Mutating a minibinder against an Arthrobacter helix-turn-helix transcriptional regulator

Target, the Arthrobacter regulator: MASLRRGAITPKTNIKTPTDIGAIIRARRQDRALSQQALADRAGVSRKFLIDLEAGHERAELGKTLAILAALGLSLEATDPIPRGRDYDPARRDYAQTFTELLANRDFEFAIKMLADYATASLKAGKPLLQRSPRLKDPHWSAALAGITNYTAHRLGQPAPSWTRRIKPLDTAWMPSPTGTSENP

Starting binder: MSEEERYEKYLKKESKKVEKRAKKLIKELGIDPKSFEAQSVMMFYYVYYMYFKYTFEEVEEILKEEFQ

All structures and mutation effects here are computed predictions, not measurements.

Glu19 to Ser, in the binder's first helix, scores level with the parent sequence, which is kept. Either side chain lies against target Met175, so this contact seems to need neither glutamate's length nor its charge.

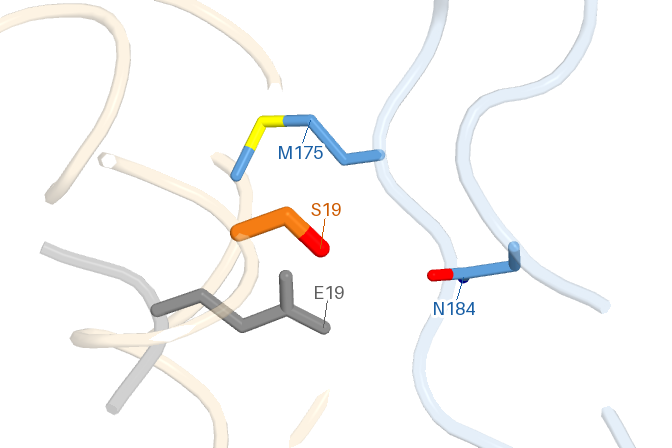
Glu19 to Ser near target Met175 and Asn184, with the old side chain gray, the new one orange and target residues blue. Throughout, dashed lines are the polar contacts of just the one model drawn; a bond that most other predictions lack is treated as absent in the text.

Tyr51 to Glu in helix 2, with Ile62 to Asp and Phe67 to Leu in helix 3, scores below the parent sequence. The original residues meet target Lys113, Arg6 and Tyr151, respectively, but the mutant cannot be placed reliably. Lost nonpolar surface may outweigh any attraction between the new acids and the target's basic residues, though no single mutation can be blamed.

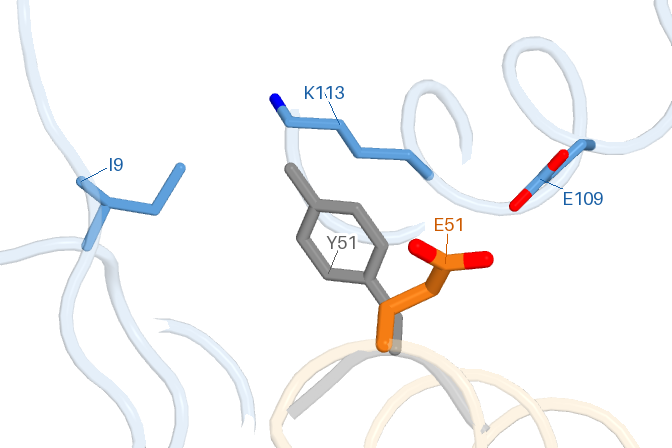
Tyr51 to Glu, overlaid on the earlier pose, near target Ile9, Glu109 and Lys113.

Tyr54 to Leu, in the loop after helix 2, scores above the parent sequence and is carried forward. The tyrosine only grazes target Gly7 and Arg32, and the leucine makes no consistent contact. The binder shifts position, but the local contacts do not explain the gain.

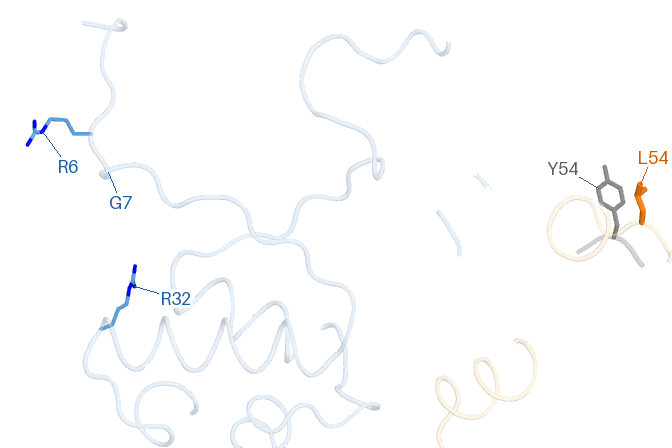
Tyr54 to Leu near target Arg6, Gly7 and Arg32.

With Tyr48 to Leu in helix 2, the mutant scores far above the parent sequence and replaces it. The tyrosine has no stable partner in the parent, whereas leucine meets target Leu66. As the binder resettles, its Phe44 reaches target Leu62 and Leu66, and its Phe52 backbone hydrogen-bonds to target Arg28. A smaller, wholly nonpolar side chain probably lets the helix nestle against this leucine patch.

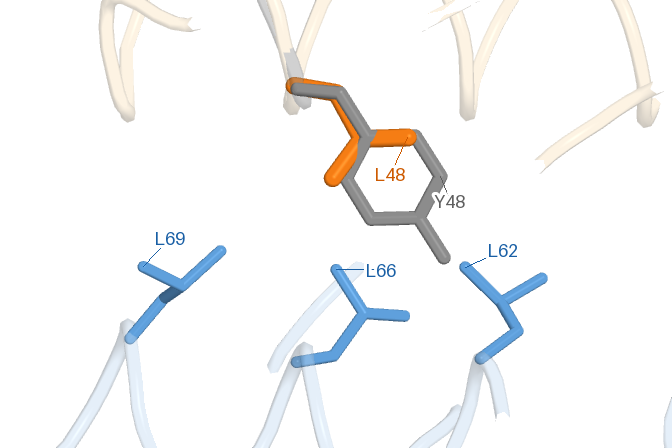
Tyr48 to Leu near target Leu62, Leu66 and Leu69, with the old binder overlaid on the new pose.

Tyr46 to Phe, also in helix 2, scores far below the parent sequence. Both rings touch target Ile112, Met175 and Pro178, but the binder moves, separating its Met42 from target Trp174 and its Phe44 from the leucine patch. The hydroxyl appears to matter, although no hydrogen bond to the target accounts for it.

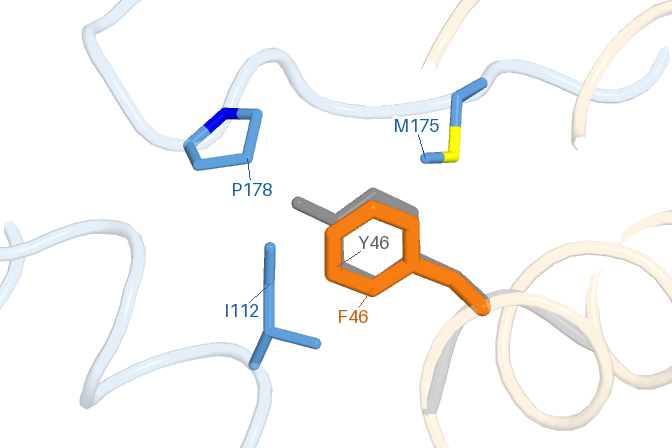
Tyr46 to Phe near target Ile112, Met175 and Pro178, with the old binder overlaid on the new pose.

Changing Glu66 to Gln in helix 3 leaves the mutant well below the parent sequence. Glutamate touches target Leu62, hydrogen-bonds to Tyr151 and forms a salt bridge with Arg155. Glutamine hydrogen-bonds to the latter two but has no charge to pair. The binder shifts, losing the contacts its Phe44 and Phe52 gained with Leu48, which suggests the salt bridge anchors this arrangement.

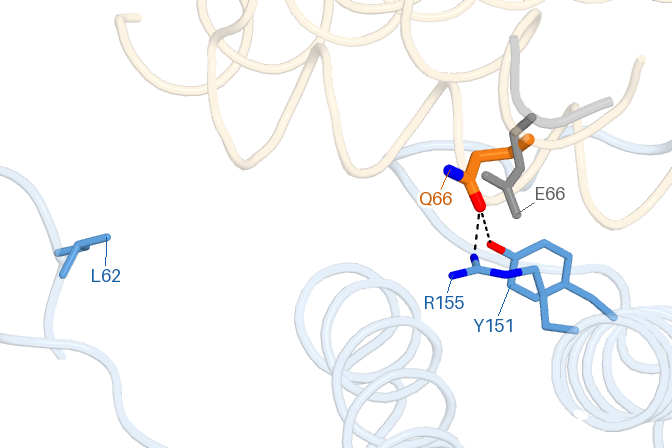
Glu66 to Gln near target Leu62, Tyr151 and Arg155.

Ala22 to Gln, in helix 1, scores far below the parent sequence. Alanine lightly touches target Met175, while glutamine brushes Tyr151 in a different binding pose altogether. The original arrangement may have no room for the longer side chain.

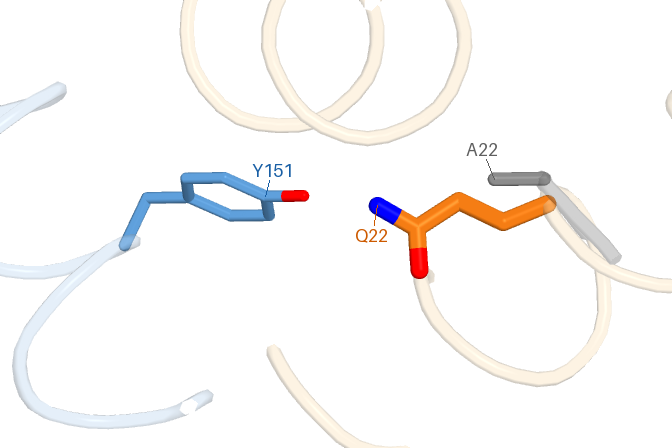
Ala22 to Gln near target Tyr151, with the old binder overlaid on the new pose.

A mutant combining Pro33 to Ile in the first loop, Ala38 to Lys in helix 2 and Glu58 to Tyr in helix 3 falls far below the parent sequence. In the parent, Pro33 shares a backbone hydrogen bond with target Ala173, Ala38 grazes that residue, and Glu58 rests on target Ile24. No replacement holds a contact, and the shifted binder loses packing with target Asp171, Trp174 and Met175. Lost loop rigidity or added bulk could be responsible.

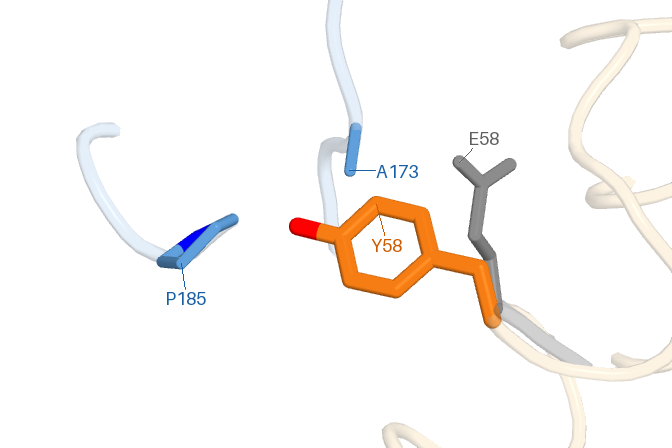
Glu58 to Tyr with target Ala173 and Pro185, the old binder overlaid on the new pose.

Phe52 to Asp, at the end of helix 2, scores below the parent sequence. Phenylalanine covers target Leu66, Leu69 and Ala70, and its backbone bonds to Arg28. Aspartate keeps none of this, and packing elsewhere along the helix loosens as the binder moves. A small, charged group likely suits this greasy surface poorly.

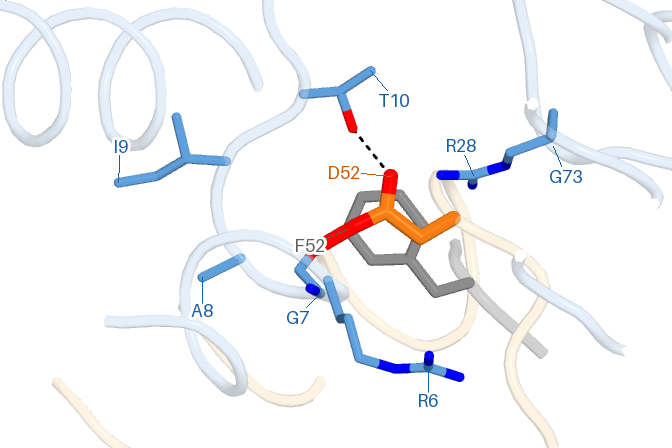
Phe52 to Asp near target Arg6 through Thr10, Arg28 and Gly73.

At the start of helix 2, Phe36 to Glu scores far below the parent sequence. The ring fills a pocket formed by target Ala143, Ala146, Gly147, Ile167 and Pro169, and with glutamate no dependable pose emerges. Burying a charge among these nonpolar residues is probably costly.

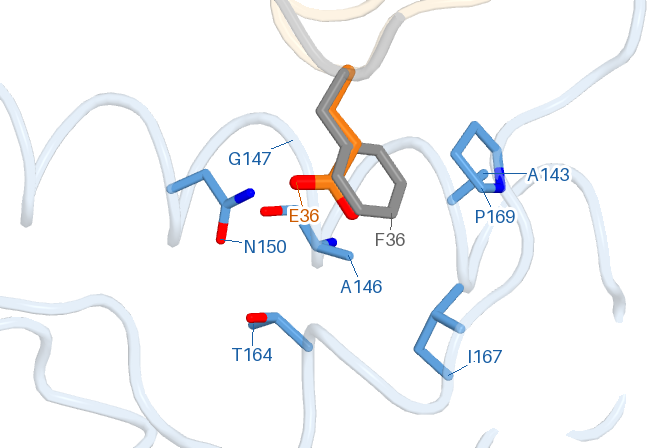
Phe36 to Glu, overlaid on the earlier pose, near target Ala143, Ala146, Gly147, Ile167 and Pro169.

Glu8 to Leu, Glu19 to Gly and Phe36 to Pro together also score far below the parent sequence. The two helix 1 glutamates touch target Thr179 and Met175 in the parent, but the mutant's placement is too uncertain to assign contacts. Proline may underfill the Phe36 pocket and glycine may destabilize helix 1, though their effects cannot be separated.

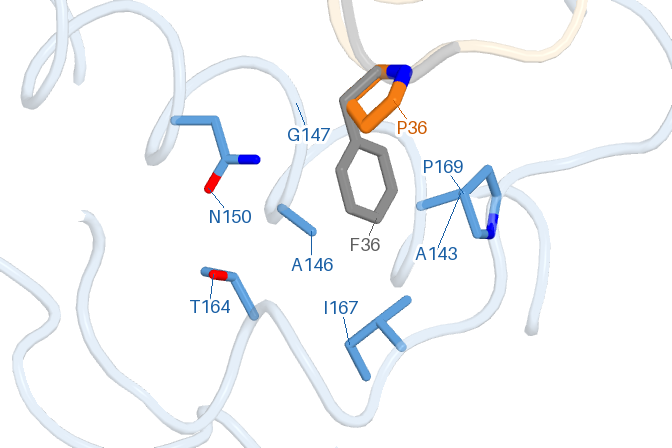
Phe36 to Pro, overlaid on the earlier pose, near target Ala143, Ala146, Gly147, Ile167 and Pro169.

Leu11 to Tyr in helix 1 puts the mutant well below the parent sequence. Both residues rest on target Pro178, and binder Met42 loses touch with target Trp174. The ring may be too bulky, but these small contact changes do not explain so large a drop.

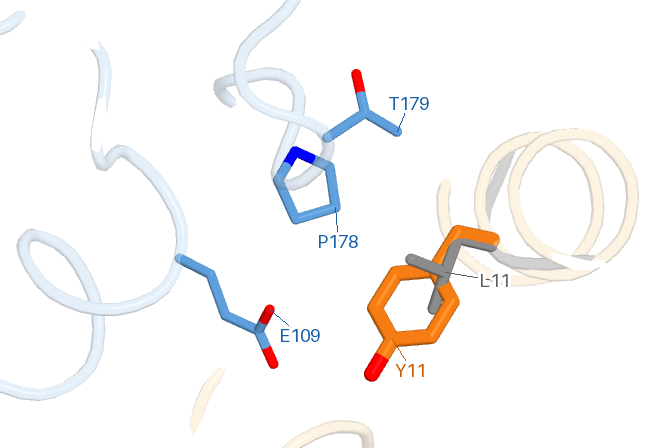
Leu11 to Tyr near target Glu109, Pro178 and Thr179, with the old binder overlaid on the new pose.

Arg6 to Tyr, Ser15 to Glu and Lys23 to His, all in helix 1, score above the parent sequence, and all three are carried forward. Position 6 has no lasting target contact either way. Where serine only skims the target loop, Glu15 lies against Met175 and Ser177 and hydrogen-bonds to the latter. His23 settles on target Ala173, which lysine merely brushes. Binder Glu8 and Met42 lose touch with target Thr179 and Trp174, respectively. Closer contact with the loop plausibly helps overall, but no mutation is tested alone.

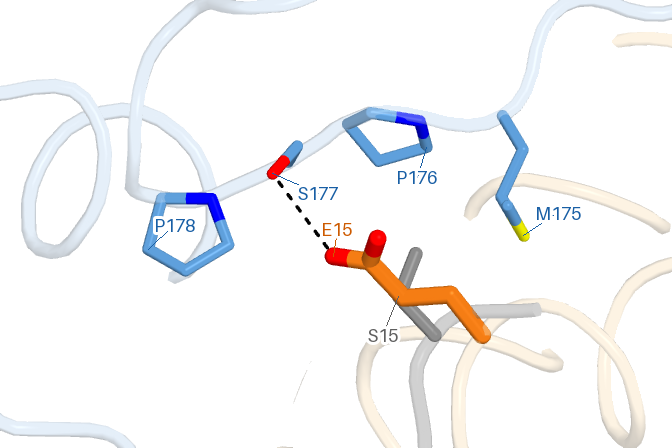
Ser15 to Glu near target Met175, Pro176, Ser177 and Pro178.

Tyr7 to Glu in helix 1 scores about the same as the parent sequence, which stays. Tyrosine's hydrogen bond to the backbone of target Ile9 disappears, and glutamate finds no partner, while binder His23 gains a bond to the backbone of target Ala173. The tyrosine's bond seems dispensable or compensated.

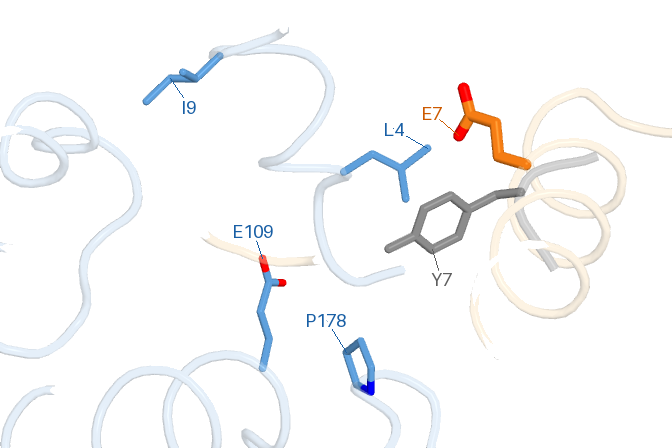
Tyr7 to Glu near target Leu4, Ile9, Glu109 and Pro178.

Glu19 to Ser, Phe36 to His and Tyr51 to Met together score on a par with the parent sequence and are not adopted. Ser19 still touches target Met175. His36 keeps part of the pocket packing and adds hydrogen bonds to the backbones of target Thr164 and Ile167, suggesting that a polar ring can serve here. Met51 retains tyrosine's contacts with target Ala8 and Lys113 and adds Ile9 and Ile112.

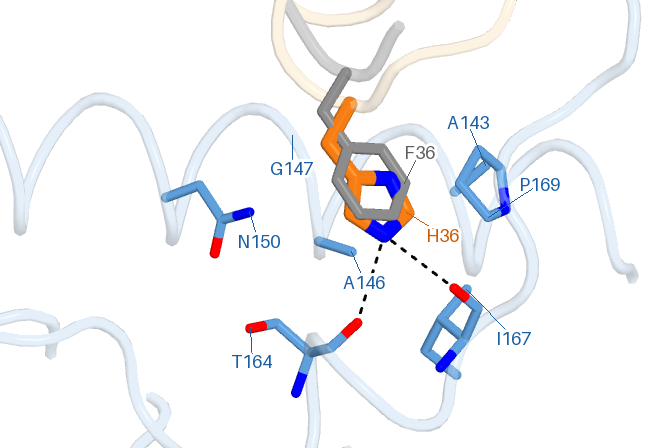
Phe36 to His near target Ala143, Ala146, Gly147, Thr164, Ile167 and Pro169.

Tyr10 to Gln in helix 1, Tyr51 to Leu and Thr55 to Ala in the second loop score far below the parent sequence. Gln10 gives up tyrosine's packing on target Thr10 and Pro11 and its hydrogen bond to the Thr10 backbone. Leu51 keeps target Lys113 but trades Ala8 for Ile112, and Ala55 loses a faint contact with target Thr17. Binder Leu48 also leaves target Leu66. A weaker hold on the target's N-terminal loop is one possible cause.

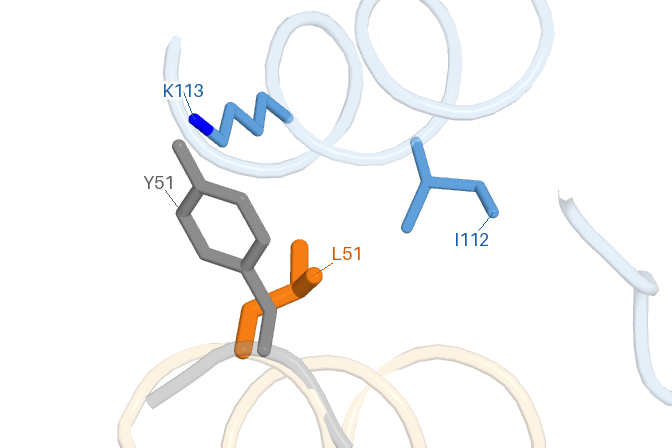
Tyr51 to Leu near target Ile112 and Lys113, with the old binder overlaid on the new pose.

The best design carries Arg6 to Tyr, Ser15 to Glu, Lys23 to His, Tyr48 to Leu and Tyr54 to Leu. It scores far above the starting binder, with a confidently predicted interface.

Its sequence: MSEEEYYEKYLKKEEKKVEKRAHKLIKELGIDPKSFEAQSVMMFYYVLYMYFKLTFEEVEEILKEEFQ

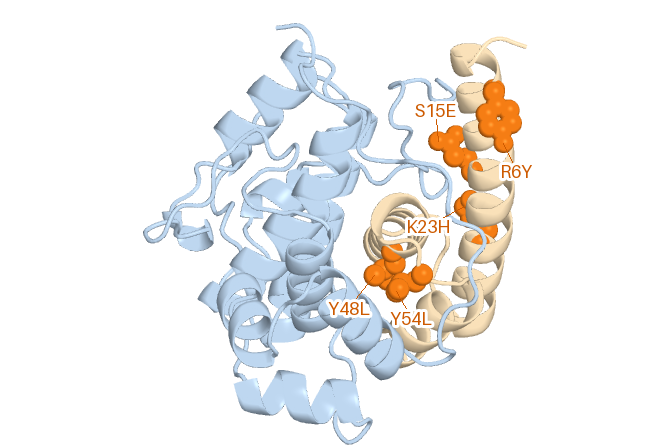
The final complex, with the target pale blue, the binder pale orange and side chains that differ from the start as orange spheres.

The predictions favor a largely nonpolar helix 2 as the core of the interface. Binder position 36 suits a ring, Phe or possibly His, in the pocket by target Gly147 and Ile167, and position 46 prefers Tyr to Phe. Binder Phe44, Leu48 and Phe52 together cover the patch of target Leu62, Leu66 and Leu69. Leucine is also favored over tyrosine at binder position 54, which in the final model meets target Ile21, Ile24 and Leu69.

Around this core, the predictions favor a negative charge at binder position 66, facing target Arg155. Binder Glu15 and His23 along the target's Ala173 to Ser177 loop, and Tyr10 by target Thr10, are worth keeping, though that evidence comes only from combined mutations. Binder positions 7 and 19 tolerate the replacements tried singly. The changes to avoid are acids at binder positions 36 and 52, added bulk at 11 and 22, and loss of the hydroxyl at 46 or the charge at 66.